# Swapping residues in a minibinder against a DUF4325 protein

The target is a DUF4325 domain-containing protein from Pseudomonadota.

Target sequence: MAVQKVLNIAKDFSRYPAGRVVTDGPYSGQGFREEFLVPAMEAGEKFTIDLDGTRGYGSSFLEEAFGGLVREGYSSEKILSLLTFQTNDESLIIEIREYIKDA

Starting binder: MTLEELLERMREYREQIQETLRRMAEHRHHHHHHHHHDDDDEEELIQMLFFYINLLRDAYDEYRREFLRQ

Predicted complex (target, then binder):
């Protein structure tokens, strides 16, 4: 029986994710990357990232969280093979994929 | 995003900051005898304030970059 892992940002991190680095506040893109995404990459298991339920996302948050994974040394192909996104706002998926590919 | 769209987003975020600040001020004025919601409400308002401040900062940074390209 396969157990699919889901990371819900609103429930597991913050309903108000904002800022790029940890000095911008307690729920920054750097903070999310370090607490959740890096451990997920190291585990090598597939995760669904549920983006719904927050008040929204700033570009600096998304770029640091996901583009930051590439800067940490994970290939864009590996990241996209492990992370799947669920959201009612498909423009977020496009934006995140661009940050991963362009970082 | 166009400069006009960025200006509209900045206006929206500024309005949300002002509303959050108004709610924080009202929260303090009603804080005499009832503490059962005070910590949760104030913490959420602080999170919302950080949220909109950082969104405004992002929009301002993008506006400056786009403006300087022209």
């Amino acid at each position: 029986m396969a157990v699919q892992k889901v990371l819900n940002i609103a429930k597991d991190f913050s309903r108000y994710p904002a800022g790029r680095v940890v000095t911008d506040g307690p729920y920054s893109g750097q903070g999310f990357r370090e607490e959740f995404l890096v451990p997920a990459m190291e585990a090598g298991e597939k995760f669904t990232i549920d983006l719904d339920g927050t008040r929204g996302y700033g570009s600096s948050f998304l770029e640091e969280a996901f583009g930051g994974l590439v800067r940490e040394g994970y290939s864009s192909e590996k990241i996209l093979s492990l992370l799947t996104f669920q959201t009612n706002d498909e423009s977020l998926i496009i934006e995140i994929r661009e940050y991963i590919k362009d970082a | 995003m166009t400069l006009e769209e960025l200006l509209e987003r900045m206006r929206e975020y500024r309005e949300q900051i002002q509303e959050t600040l108004r709610r924080m001020a009202e929260h303090r004025h009603h804080h005499h005898h009832h503490h059962h919601h005070d910590d949760d409400d104030e913490e959420e308002l602080i999170q919302m304030l950080f949220f909109y401040i950082n969104l405004l900062r992002d929009a301002y940074d993008e506006y400056r970059r786009e403006f300087l390209r022209q």

Every structure and outcome described here is a computational prediction, and none comes from an experiment.

## D to T at position 58

The starting binder is the first reference, and this variant swaps D for T at position 58 in its second helix. D58 rests against target S60 and hydrogen-bonds to it, as well as to the backbone of S59 and S60.

Predicted binding is much weaker, and the variant cannot be placed reliably on the target. S59 and S60 lie in a helix, and a carboxylate is a good partner for exposed backbone NH groups and a serine hydroxyl. Neutral, branched threonine probably cannot reproduce that arrangement.

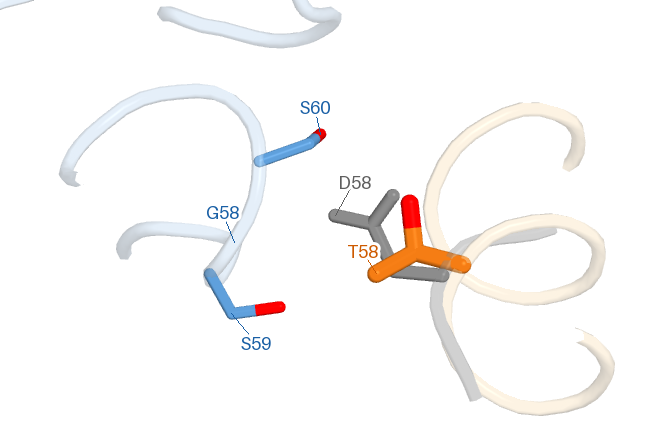
D to T at position 58, overlaid on the earlier pose near target G58, S59 and S60, with the old side chain gray, the new one orange and the target blue. Each close-up shows one of several predicted models, with close polar atoms joined by dashes; the text counts only contacts that most of the models share.

## E to S at position 44, D to N at position 58

Binder E44 forms a salt bridge with target R15 and both hydrogen-bonds to and lies against Y16. This variant shortens it to S and replaces D58, the partner of target S59 and S60, with N.

The result is expected to be a far weaker binder, with an uncertain position on the target. Asparagine has nearly the shape of aspartate, which hints that charge matters at 58. However, serine also removes the charge facing R15, so either swap could be responsible.

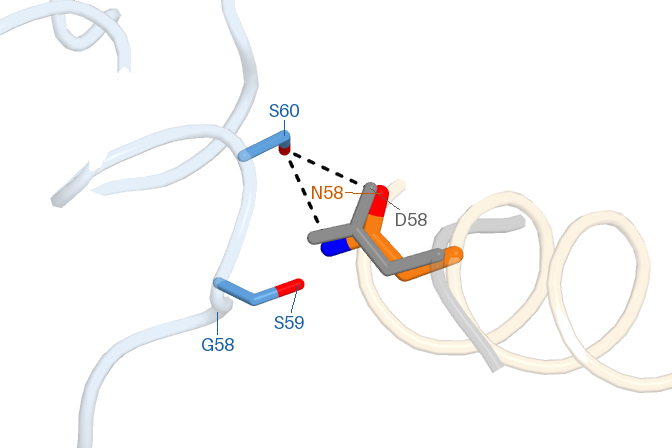
D to N at position 58, beside target G58, S59 and S60.

## Y to W at position 52, R to Y at position 57

In the reference, binder Y52 hydrogen-bonds to target R55, and binder R57 makes a salt bridge with target D24. They become W and Y, respectively.

Predicted binding is essentially unchanged, and the reference stays. W52 leans on target R55, Y57 makes no lasting contact, and binder L55 now meets target G58. Both polar interactions seem dispensable, although the new packing could be offsetting their loss.

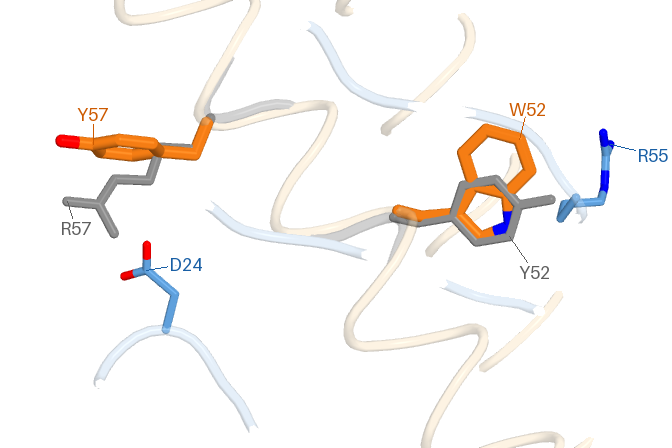
Y to W at position 52 and R to Y at position 57, with target D24 and R55.

## Q to D at position 47, D to R at position 58

Binder Q47 lies against target Y16 and Y27, while D58 bonds to the target's S59 and S60. Here Q47 becomes D and D58 becomes R.

Predicted affinity is much lower, and no dependable binding arrangement emerges. Arginine puts a long, positive side chain in a site that appears to suit a small anion. Aspartate at 47 may also cover the tyrosine rings poorly, but the two effects cannot be separated.

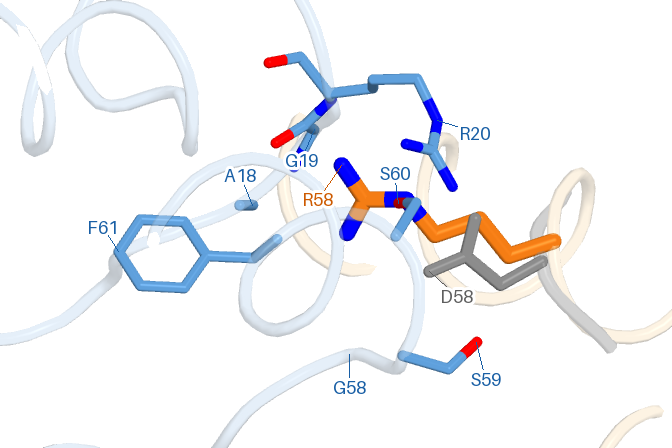
D to R at position 58, superposed on the earlier pose near target A18, G19, R20 and G58 to F61.

## Y to L at position 63

Binder Y63, late in the second helix, has no persistent contact with the target. This variant changes it to L.

Predicted binding is improved, and the variant becomes the reference. L63 does not engage the target either, so the contacts offer no explanation. Leucine favors helices and may steady the binder's own fold.

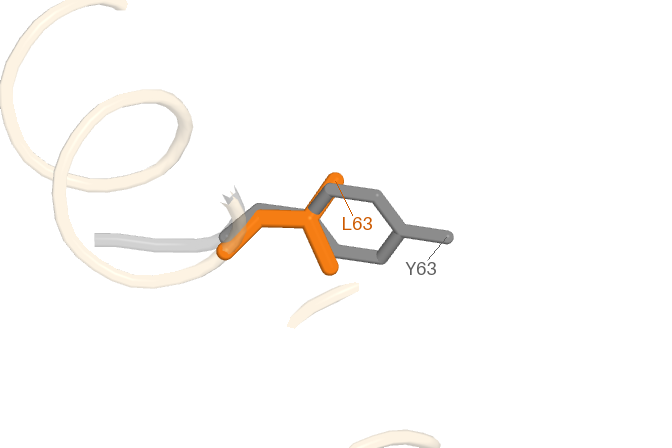
Y to L at position 63, with no target residue near enough to show.

## R to E at position 14, F to Y at position 50

Binder R14, in the first helix, has no regular partner on the target, and F50 only grazes target A18. The swaps put E at 14 and Y at 50.

This variant is expected to be a stronger binder, and both swaps carry forward in the new reference. Y50 settles against target D24, G25 and P26, while E14 stays out of the interface. A ring with a polar tip plausibly suits a patch combining proline, exposed backbone and an acid. Still, neither swap is tested alone, so the gain belongs to the pair.

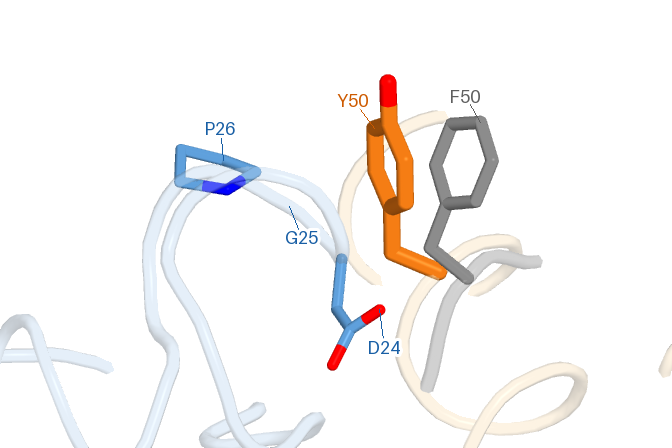
F to Y at position 50, with target D24, G25 and P26.

## E to D at position 44, M to Y at position 48, L to Q at position 55

Binder E44 engages target R15 and Y16, M48 rests on Y16, and L55 brushes target Y57 and G58. They change to D, Y and Q, in that order.

Predicted binding is greatly reduced. D44 loses the salt bridge and hydrogen bond and only skims Y16, while Y48 makes glancing contact with target Y16 and R55. Q55 gains a hydrogen bond to the target's G58 backbone. Binder Y50 shifts from D24 to A18, F51 loses A18, and Q47 loses a hydrogen bond that it makes to target S14 in the reference.

Aspartate keeps the charge at 44 but may lack the reach, and a rigid ring at 48 may fit less well than flexible methionine. The scattered changes suggest that the whole helix sits differently.

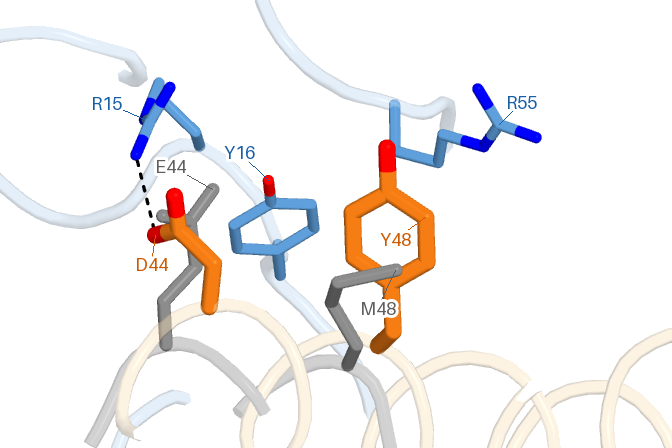
E to D at position 44 and M to Y at position 48, with target R15, Y16 and R55.

## R to Y at position 57, D to H at position 58

Binder R57 pairs with target D24, and its neighbor D58 bonds to target S59 and S60. This variant places Y at 57 and H at 58.

Predicted affinity falls sharply, and the binder's placement becomes uncertain. Tyrosine at 57 is tolerated in an earlier variant, whereas T alone at 58 is not. Suspicion therefore falls on histidine, which is bulkier than aspartate and lacks its negative charge.

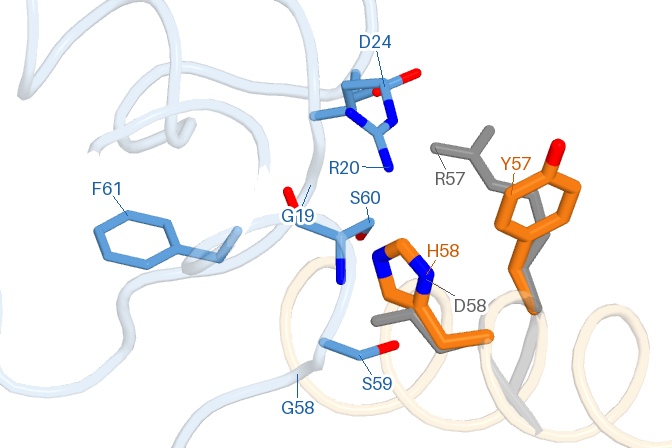
R to Y at position 57 and D to H at position 58, set on the earlier pose near target G19, R20, D24 and G58 to F61.

## I to T at position 46, Y to F at position 52, L to M at position 55

Binder I46 makes no sustained target contact, Y52 hydrogen-bonds to target R55, and L55 lightly touches target Y57 and G58. They become T, F and M, respectively.

Predicted affinity is higher, and the reference takes on all three swaps. F52 gives up the hydrogen bond and lies against target R55, M55 makes fuller contact with target Y57 and G58, and T46 remains off the interface. Aromatic rings often pack well against arginine, and unbranched methionine may reach the target loop more easily than leucine. Their individual contributions are unknown.

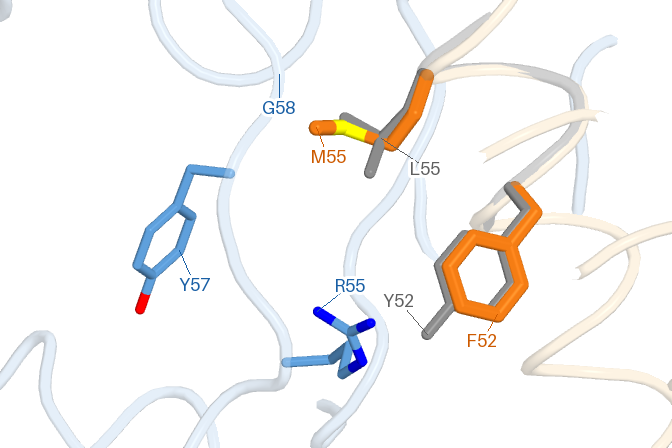
Y to F at position 52 and L to M at position 55, with target R55, Y57 and G58.

## F to L at position 52, R to F at position 57

Binder F52 now rests on target R55, and binder R57 still pairs with target D24. The variant has L at 52 and F at 57.

Predicted binding is far weaker. Neither new side chain holds a target contact, and binder Y50 slips off D24 and G25, although binder Q16 gains a hydrogen bond to target R55. The earlier variant with W52 and Y57 also lacks the salt bridge yet holds its ground. That comparison suggests, without proving, that losing the ring at 52 is the larger problem.

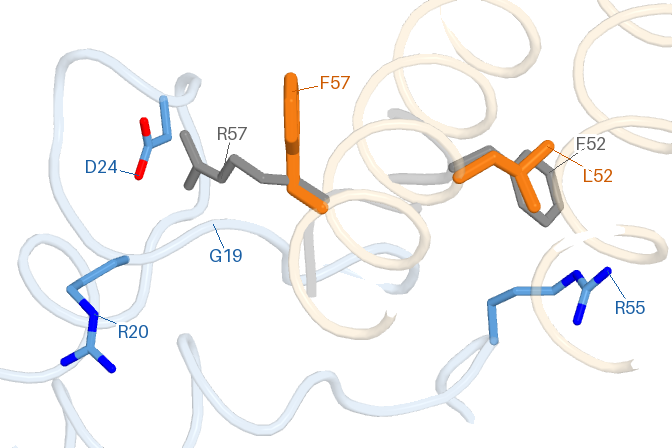
F to L at position 52 and R to F at position 57, with target G19, R20, D24 and R55.

## D to E at position 58

This swap lengthens binder D58, the hydrogen-bonding partner of target S59 and S60, by one methylene group to give E.

The variant is expected to be a weaker binder, though the drop is smaller than the one with threonine. E58 keeps the same hydrogen-bond partners and also presses against target G58. The carboxylate seems to preserve the interaction, while the extra length probably strains its geometry or costs more to hold still.

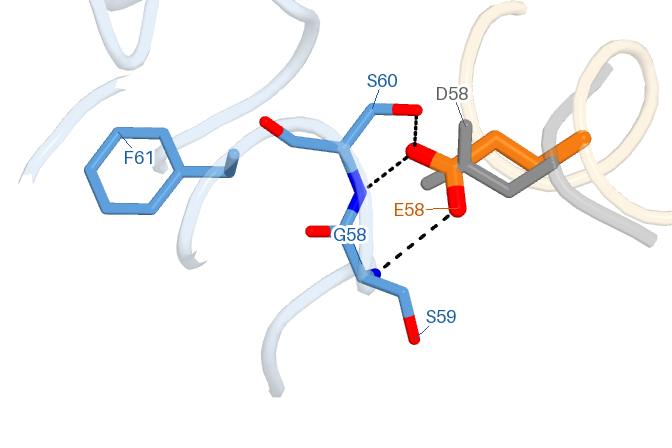
D to E at position 58, with target G58, S59, S60 and F61.

## L to K at position 21

Binder L21 sits in the first helix without a steady target partner, and here it becomes K.

Predicted binding is about the same, so the swap is not kept. K21 also stays clear of the target, which probably explains why a new charge matters so little.

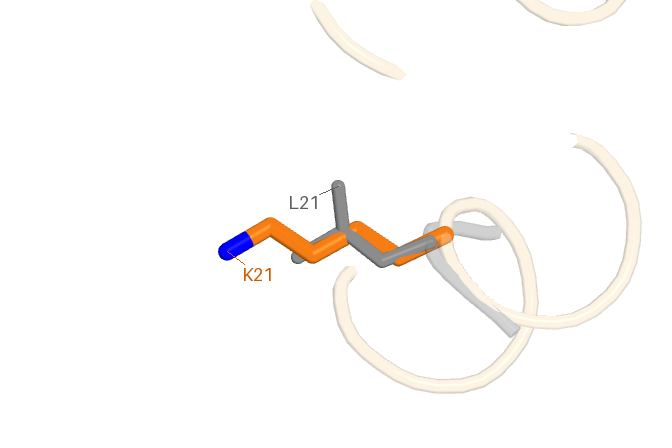
L to K at position 21, with no target residue close by.

## E to Q at position 12, D to P at position 40, E to K at position 62

None of the binder's E12, D40 and E62 has a lasting contact with the target. They change to Q, P and K, respectively.

Predicted affinity hardly moves, and the reference stands. The replacements make no stable contacts either. Despite a sizeable shift toward positive charge, the interface seems indifferent to these sites.

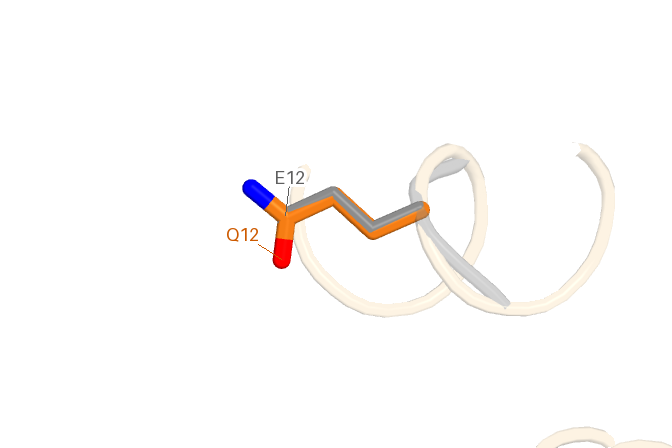
E to Q at position 12, out of range of any target residue.

## E to Q at position 12, D to P at position 40, E to D at position 66

The swaps to Q at 12 and P at 40 recur, this time with E to D at 66. All three original binder residues lie outside the interface.

Predicted binding is unchanged, and nothing carries forward. The new residues also stay off the target. Proline is probably tolerated at 40 because it falls near the start of the second helix, where its missing backbone NH costs little.

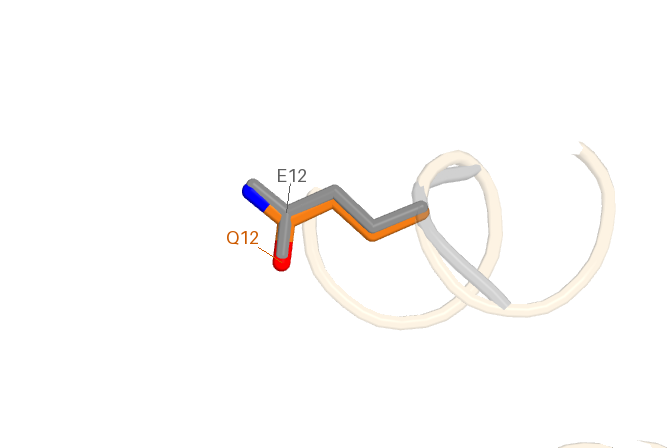
E to Q at position 12, with no neighboring target residue to display.

## E to R at position 43, M to I at position 48, N to P at position 54

Binder E43 grazes target Y27, and M48 lies on Y16. N54 sits against target A18 and G19 and hydrogen-bonds to the D24 backbone. They become R, I and P, in that order.

This is expected to be a much weaker binder. R43 has no steady contact, I48 still meets Y16, and P54 keeps A18 and G19 but loses the hydrogen bond. Binder Q47 also loses its bond to target S14, and Y50 leaves D24. Proline is the leading suspect, since it cannot donate a hydrogen bond and tends to kink the middle of a helix, but the other swaps may contribute.

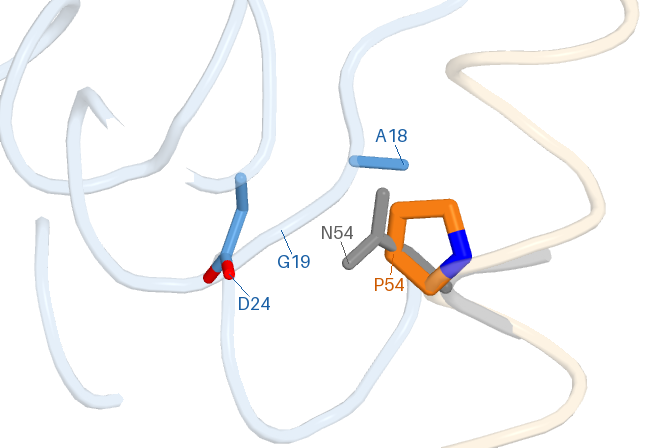
N to P at position 54, with target A18, G19 and D24.

## Q to E at position 16, H to P at position 35

Binder Q16, in the first helix, and H35, in the connecting loop, have no consistent target contacts in the reference. They become E and P, respectively.

Predicted affinity stays level, and the reference is retained. E16 forms a salt bridge with target R55, while P35 remains unengaged. An exposed ion pair may barely repay the cost of shedding water, so a new contact need not bring a gain.

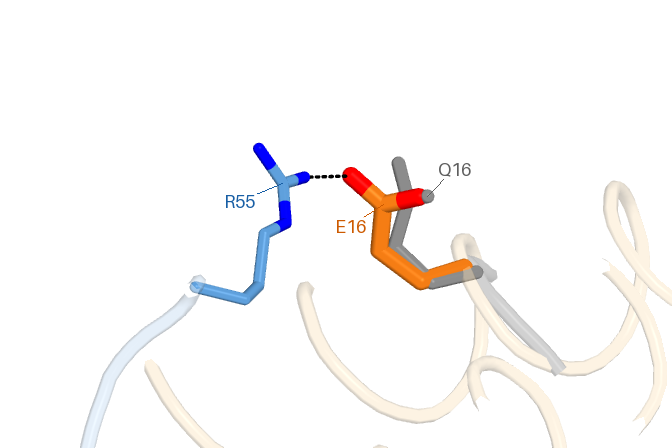
Q to E at position 16, with target R55.

## F to L at position 51, R to K at position 57, D to E at position 58

Binder F51 nestles among target Y16, A18, R55 and G56. Binder R57 pairs with target D24, and D58 bonds to S59 and S60. The replacements are L, K and E, each a conservative swap.

Predicted binding is severely reduced, and no reliable complex is found. E58 alone does less harm, so the other swaps probably add to it. Since position 57 can tolerate even tyrosine, the likelier cause is that leucine cannot fill the space of the F51 ring.

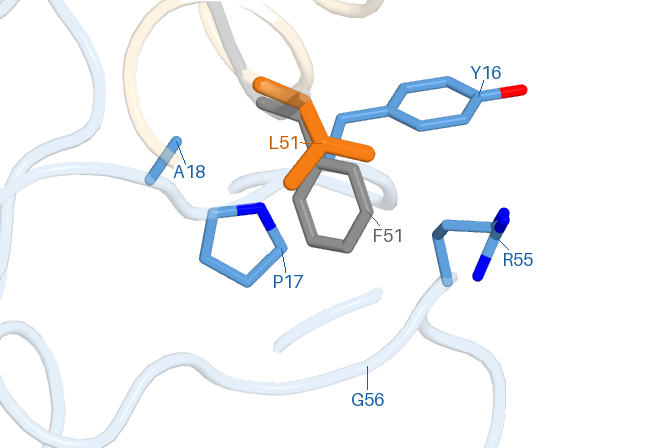
F to L at position 51, with target Y16, P17, A18, R55 and G56.

## H to P at position 35

Binder H35, a loop residue with no regular target contact, now changes to P by itself.

There is no appreciable change in predicted binding, and the swap is dropped. P35 stays away from the target, and the loop apparently accommodates it. This also suggests that proline is not hiding a benefit from E16 in the earlier pairing.

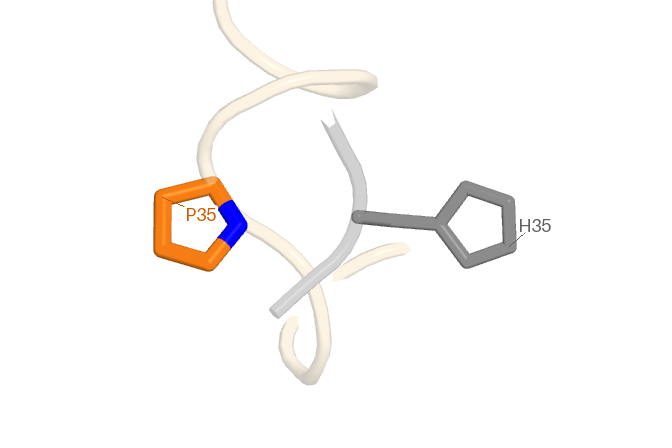
H to P at position 35, with the old binder fitted onto the new pose and no target residue nearby.

## D to E at position 41, Y to A at position 60

Binder D41 and Y60 belong to the second helix, but neither maintains contact with the target. They become E and A, respectively.

Predicted binding is unchanged, leaving the reference in place. Neither replacement engages the target, which may be why even removing a large ring has so little effect.

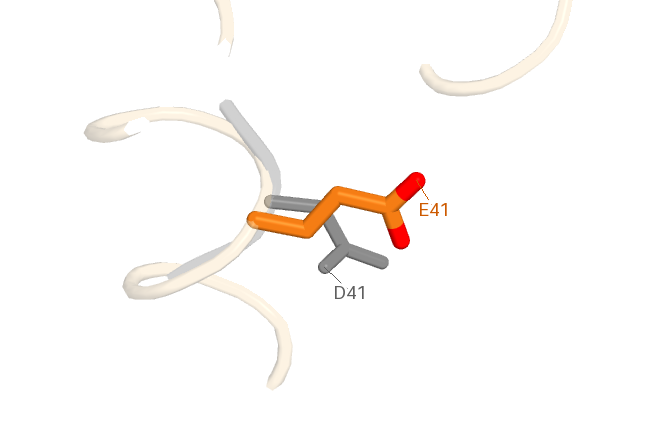
D to E at position 41, with no target residue close enough to appear.

## The resulting design

The best design is the variant that introduces I to T at position 46, Y to F at 52 and L to M at 55. It also inherits Y to L at 63, R to E at 14 and F to Y at 50. Its modelled interface is confident, and its predicted binding is far stronger than that of the starting binder.

Final binder: MTLEELLERMREYEEQIQETLRRMAEHRHHHHHHHHHDDDDEEELTQMLYFFINMLRDAYDELRREFLRQ

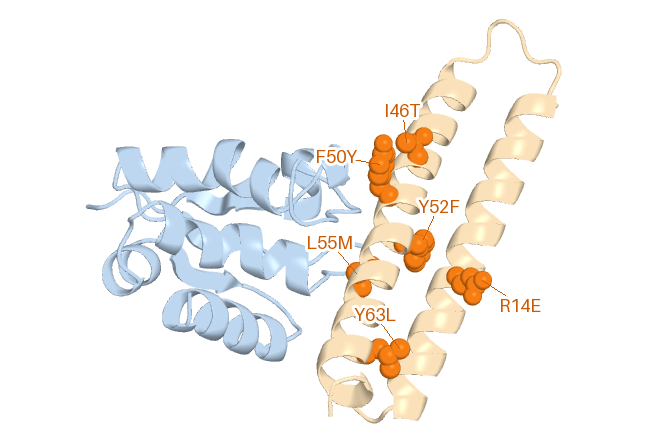
The whole final complex, with the target pale blue, the binder pale orange and side chains that differ from the start as orange spheres.

## What this target wants from a binder

The predictions favor an unbroken helix that presents binder positions 44 to 58 to the target. The clearest preference is for aspartate at 58, bonding to target S59 and S60. Glutamate is a poorer substitute, and every variant without an acid there loses its defined placement.

Other preferences rest on combined swaps and are less certain. Around target Y16, the predictions favor glutamate at 44, long enough to reach R15, along with glutamine at 47 and methionine at 48. They favor aromatic rings in the middle of the interface: tyrosine at 50 against target D24 to P26, phenylalanine at 51 among Y16, A18, R55 and G56, and phenylalanine at 52 on R55. Asparagine at 54 supplies a hydrogen bond to the target's D24 backbone, and methionine at 55 covers target Y57 and G58.

Binder R57's salt bridge appears more negotiable, and an added one from position 16 brings no predicted gain. Most swaps outside the interface are neutral, though leucine at 63 is favored. The changes to avoid, on these predictions, are replacing D58, shortening E44, trading the rings at 51 or 52 for leucine, and putting proline in the middle of the binding helix.